The starting design is a 121-residue nanobody that sits mainly against the strands of its target, a bacterial DUF736 domain-containing protein.

Target: MANIGTFTAQNNGFTGTVRTLTLNVKARFIPCDKSSEHAPDFRIQTLGGYDIGAAWQKISQAERPYLSVTLDDPSFPATLYARLIEEENGKHQLIWSRSKPSA

Starting binder: DVQLVESGGGLVQPGGSLRLSCAASGFTLSSYSMGWFRQAPGKEREFIGTILGGNDLTWYAVSEKGRFTISRDNSKNTLYLQMNSLRPEDTAVYYCARLAPPSNDSGKNYWGQGTLVTVSS

The predicted pose of the binder on its target:
Amino acid sequence: MANIGTFTAQNNGFTGTVRTLTLNVKARFIPCDKSSEHAPDFRIQTLGGYDIGAAWQKISQAERPYLSVTLDDPSFPATLYARLIEEENGKHQLIWSRSKPSA
Amino acid sequence: DVQLVESGGGLVQPGGSLRLSCAASGFTLSSYSMGWFRQAPGKEREFIGTILGGNDLTWYAVSEKGRFTISRDNSKNTLYLQMNSLRPEDTAVYYCARLAPPSNDSGKNYWGQGTLVTVSS
């Protein structure tokens, strides 16, 4: 697990930065109209409008809301799986894991 | 002491509307993320939606899209759930909660006692 970003709630979505050893991009979570249960709740774009991922609203076993996040790009060796998790003071951390979260 | 008291539940006909209230005491409601949940008989407790502390950003479970609205009145320290177009499957006990940040391993949600909503002819 690693913290790969910090986001702030803004405009019915989130804005922040994704940072790894090879990434340093500003990004936004943009709300989507959900046509089915499996459709994402947010599209994730860089500030220039490049789509890099999607997010789904989830509830943990401790009954706390979070976002399940996928990031993908041709330059990535594999899809990045992460959770967007609220911390104290309303900031949100993007926490990466090597395995796809099971729910 | 932290207390949450839900009210406004009752019997309502299908297609009707109902507004639930959650009176908070022992803390400033606007400083915390708050949630609405429900539990139908024999089912697991289900997330309805949340309103973030500090900025009133709301988000909702997909199944509730367009029918339910969360708001709060900071002067009354009260959270609301407006429910429209009610259906028999909305029958449940409705709970409000003060949500601990998931990053706080020792924190926990604070729950009210719930208010029953019955949707039936």

Residues are numbered sequentially along each chain, without an antibody scheme. In the binder's CDR2, W59 lies against target F42, Q57, P65 and L67. CDR3 runs past target R64 and the acidic stretch from E86 to E88, while binder framework residue R45 forms a salt bridge with target E63. Every structure here is predicted, and every outcome rests on a computed rating of the interface rather than a measurement. Each trial mutates the reference, meaning the best design so far, and only a mutation that scores above it is kept.

Q: What does A to Q at position 100 do?

A: It scores about level with the reference. Both side chains only graze target R64, and the backbone hydrogen bonds from binder P101 and N104 to that arginine disappear at no evident cost.

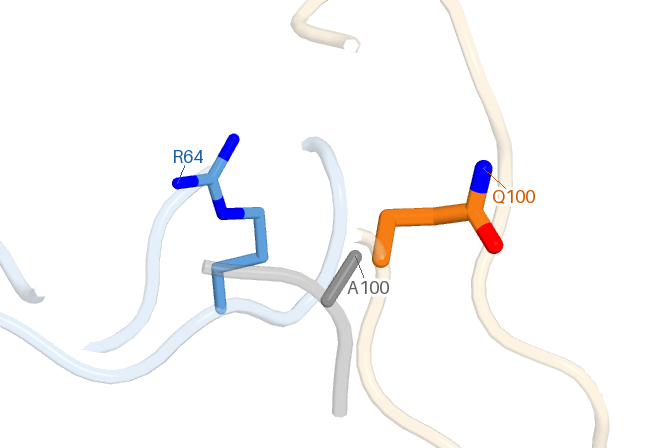
A to Q at position 100 beside target R64, with the old side chain gray, the new one orange and the target blue. Here and below, any dashes link polar atoms that lie close in one sampled model; only those that persist from model to model count as bonds in the text.

Q: How does N to W at position 104 fare?

A: The result is essentially a tie. Asparagine hydrogen-bonds to target R64 and E88, whereas tryptophan finds no lasting partner, so those bonds appear dispensable.

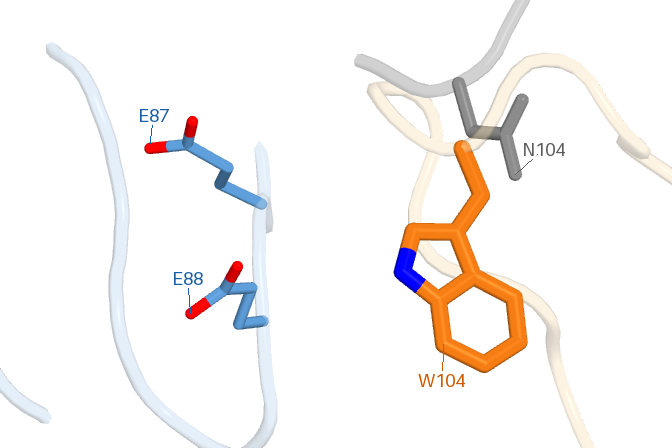
N to W at position 104, with target E87 and E88.

Q: What about G to E at position 107?

A: It scores much like the reference. The backbone hydrogen bond to target R64 survives, and the added acidic side chain forms no salt bridge.

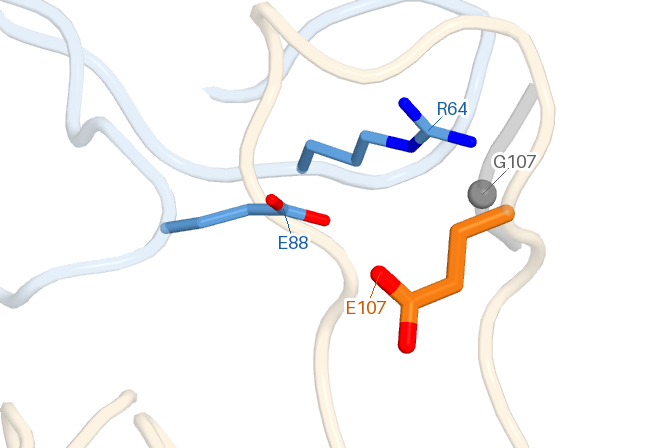
G to E at position 107, with target R64 and E88.

Q: What follows from G to F at position 54?

A: This mutation scores above the reference and is kept. Glycine has no stable contact, but phenylalanine reaches from CDR2 to target loop residues N89 and G90. Covering that loop probably outweighs the lost contact between binder F47 and target P65.

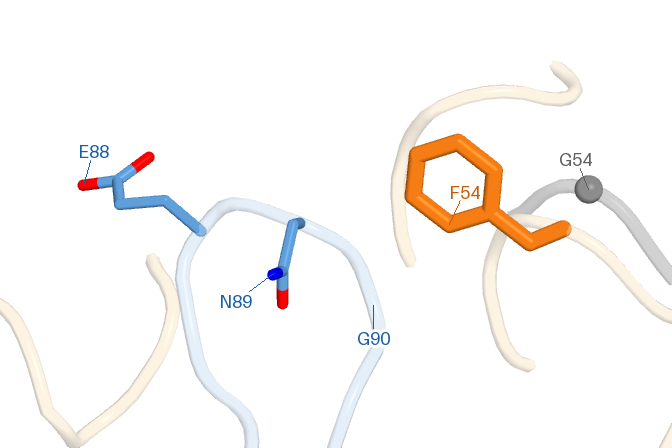
G to F at position 54, with target E88, N89 and G90.

Q: How does F to Y at position 54 compare?

A: The two score about the same. Tyrosine also rests on target N89 and G90, and its hydroxyl seems to add nothing.

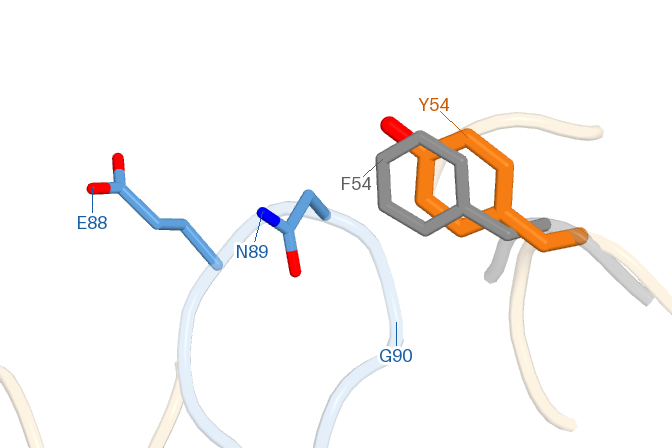
F to Y at position 54, with target E88, N89 and G90.

Q: What happens with N to D at position 55?

A: The design stays roughly level. Aspartate sits against target A9, which asparagine only brushes. Elsewhere, binder W59 gains contact with target Y66, while binder S103 loses its backbone-to-backbone hydrogen bond with target E86.

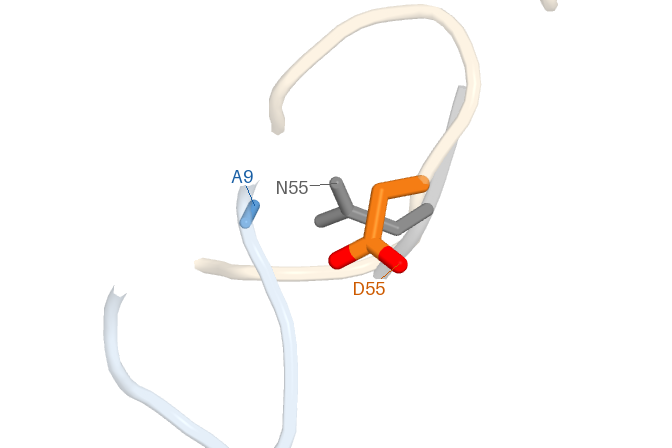
N to D at position 55, with target A9.

Q: And D to G at position 105?

A: It makes no real difference. Aspartate merely skims target R64, so little is given up when glycine leaves no persistent contact.

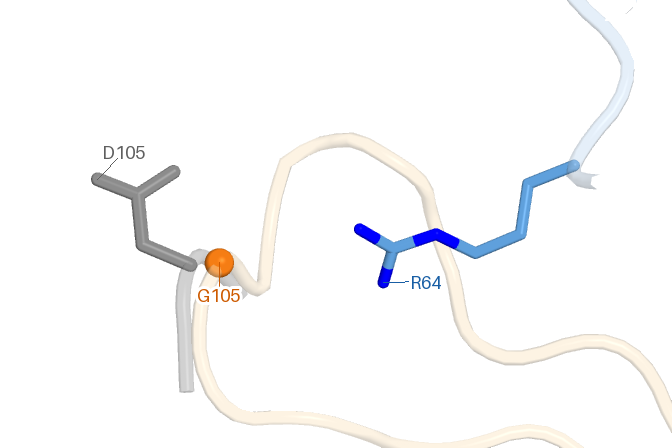
D to G at position 105, with target R64.

Q: What does L to Y at position 57 do?

A: It scores on a par with the reference. Tyrosine keeps leucine's contacts with target G13 and F14 and exchanges target N12 for A9, while binder L52 comes off target F14. The larger side chain seems mostly to redistribute the packing.

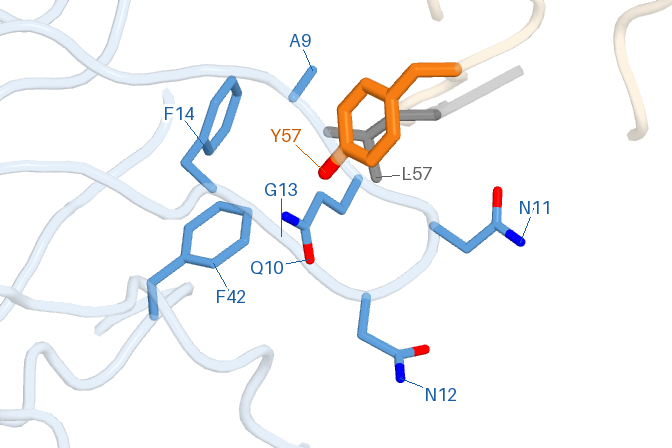
L to Y at position 57, with target A9 through F14 and F42.

Q: How does P to Y at position 101 turn out?

A: It comes out about even. Tyrosine lies along target E86, E87 and E88 as proline does, but lacks the backbone hydrogen bond to target R64. Binder S103 also loses its hydrogen bonds to target E86. The contacts do not explain why these losses are tolerated.

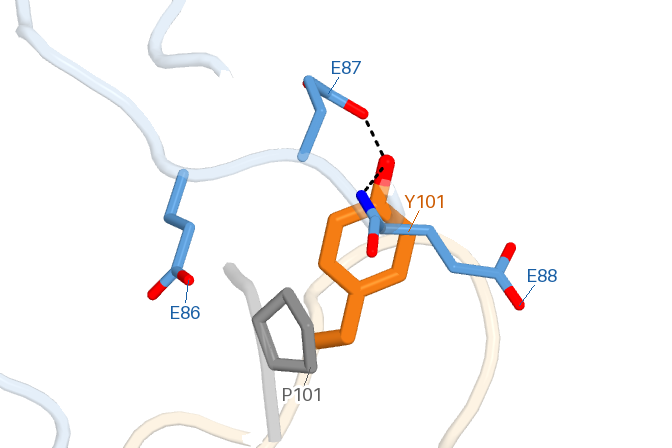
P to Y at position 101, with target E86, E87 and E88.

Q: What about F to H at position 54?

A: Histidine scores close to the reference. It touches target N89 but no longer G90. Since phenylalanine, tyrosine and histidine fare alike, a ring against target N89 may be enough.

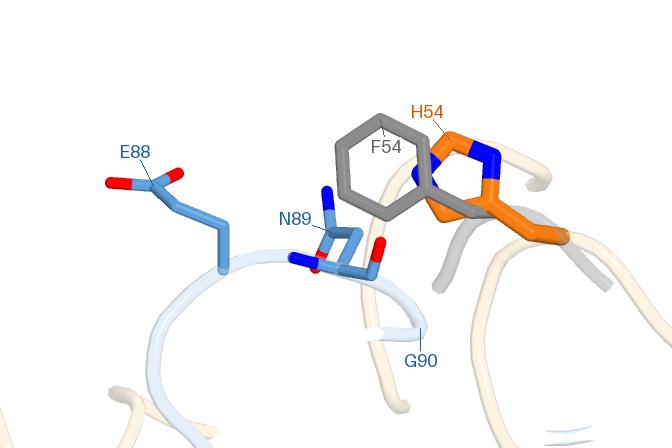
F to H at position 54, with target E88, N89 and G90.

Q: What comes of W to R at position 59?

A: The design scores below the reference. Tryptophan nestles among target F14, Q57, P65 and L67. Arginine touches target Q57 and I59 and brings its positive charge near target K34. The pose shifts, and binder L52 and L57 both leave target F14. Lost hydrophobic packing and charge repulsion probably both contribute.

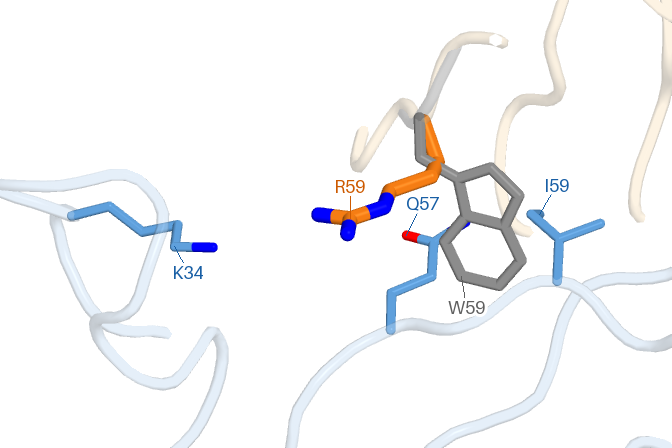
W to R at position 59, with the old binder laid onto the new pose beside target K34, Q57 and I59.

Q: How does P to A at position 102 fare?

A: Alanine scores above the reference and is carried forward with F54. It retains contact with target R64 and I85 and replaces proline's packing against target E86 with a backbone-to-backbone hydrogen bond. Unlike proline, alanine has a backbone NH to offer a target strand, which may explain the gain.

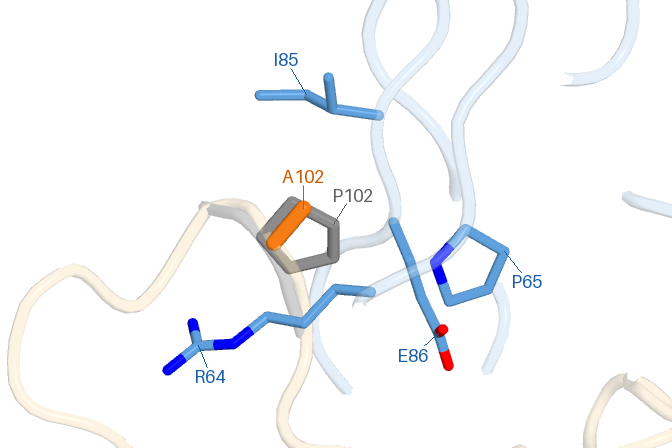
P to A at position 102, with target R64, P65, I85 and E86.

Q: What happens with N to I at position 55?

A: It scores about level. Both residues lean on target A9, as aspartate does, which suggests that this spot is fairly indifferent to polarity.

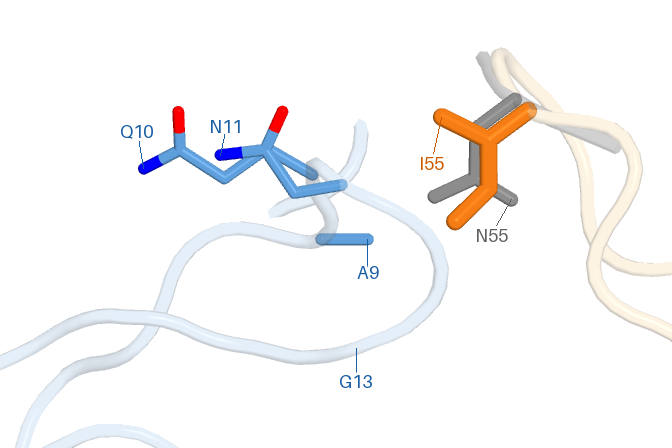
N to I at position 55, with target A9, Q10, N11 and G13.

Q: And A to S at position 100?

A: The outcome hardly moves. Serine, like alanine and glutamine, makes only glancing contact with target R64.

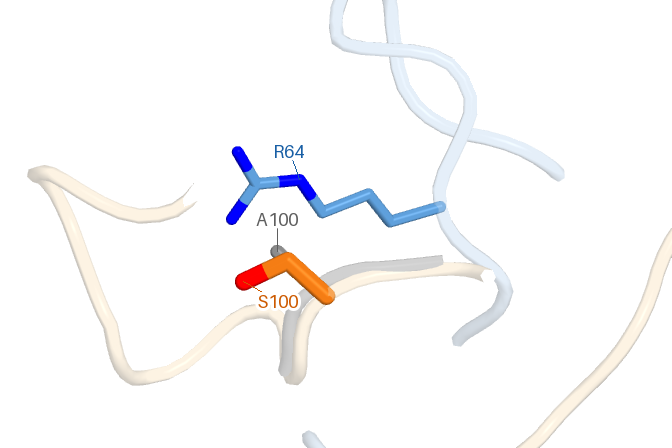
A to S at position 100, with target R64.

Q: What does P to N at position 101 do?

A: It scores below the reference. Asparagine stays against target E86 and E87, trading a backbone hydrogen bond to target R64 for a bond to the backbone of target E87. Binder S103 loses its backbone pairing with target E86, and binder A102 leaves target R64 and I85. Tyrosine here loses similar hydrogen bonds without penalty in an earlier reference, so the disturbed packing is the likelier cause.

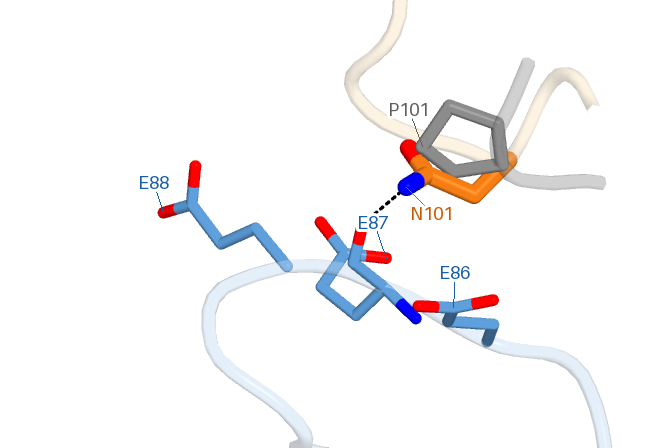
P to N at position 101, with target E86, E87 and E88.

Q: How does S to T at position 103 compare?

A: Threonine scores below the reference. It still touches target E87 but loses serine's hydrogen bonds to the backbone of target E86. Binder P101 also parts from target E86, and binder A102 from target R64. Those hydrogen bonds vanish harmlessly with tyrosine at position 101, so the cost may come from the branched side chain unsettling the wider loop.

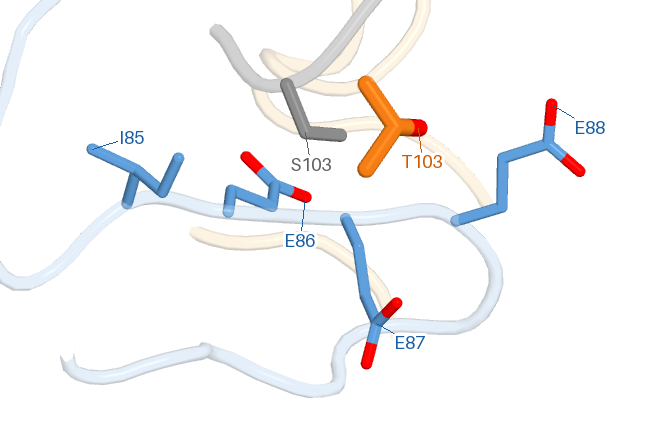
S to T at position 103, with target I85 through E88.

Q: What follows from N to D at position 109?

A: It scores above the reference and is kept. Asparagine's hydrogen bonds to the backbone of target A62 and E63 give way to a salt bridge with target R64, plausibly the source of the gain. Binder T58 and W59 also form hydrogen bonds to target Q57 and K58, respectively, although some CDR3 contacts drop away.

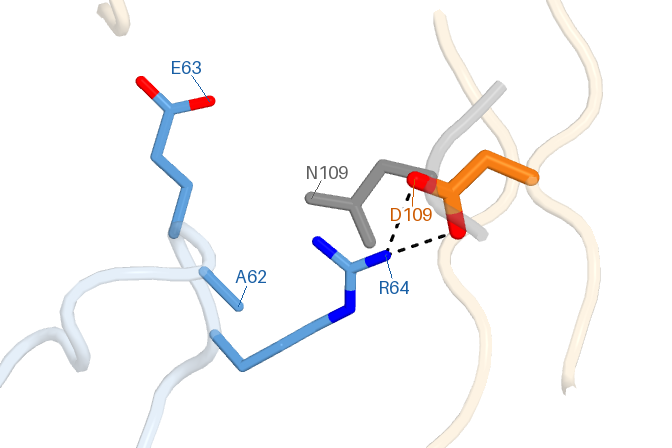
N to D at position 109, with target A62, E63 and R64.

The best design overall combines G to F at position 54, P to A at position 102 and N to D at position 109. It scores far above the start, and its interface is predicted with moderate confidence.

Final binder: DVQLVESGGGLVQPGGSLRLSCAASGFTLSSYSMGWFRQAPGKEREFIGTILGFNDLTWYAVSEKGRFTISRDNSKNTLYLQMNSLRPEDTAVYYCARLAPASNDSGKDYWGQGTLVTVSS

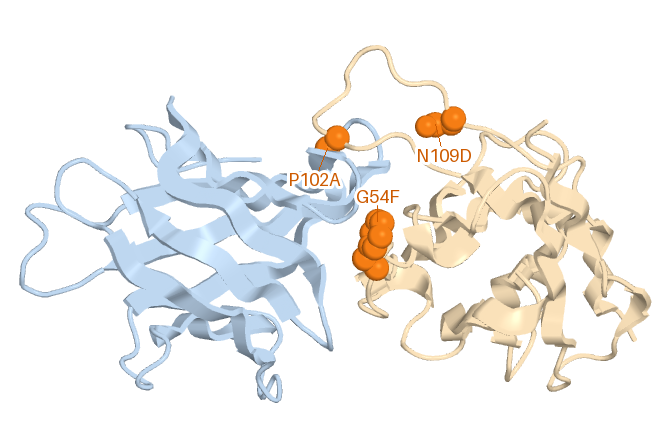
The final complex, with the target pale blue, the binder pale orange and the side chains that differ from the start as orange spheres.

In the binder's CDR2, the predictions favor tryptophan at position 59 over the target patch around P65 and L67, and an aromatic ring at position 54 against the target's N89 loop. In CDR3, they favor alanine at 102 and aspartate at 109, both engaging target R64, with proline at 101 and serine at 103 along target E86 and E87. The backbone hydrogen bond that binder A102 first makes is absent from the final model, so its value may lie partly in how the loop settles.

Binder positions 55, 57, 100, 104, 105 and 107 accept the substitutions tried without gaining from them. An added acidic side chain helps only where it forms a salt bridge. The predictions argue against arginine at 59, near target K34, and against asparagine at 101 or threonine at 103, both of which cost binder A102 its contact with target R64.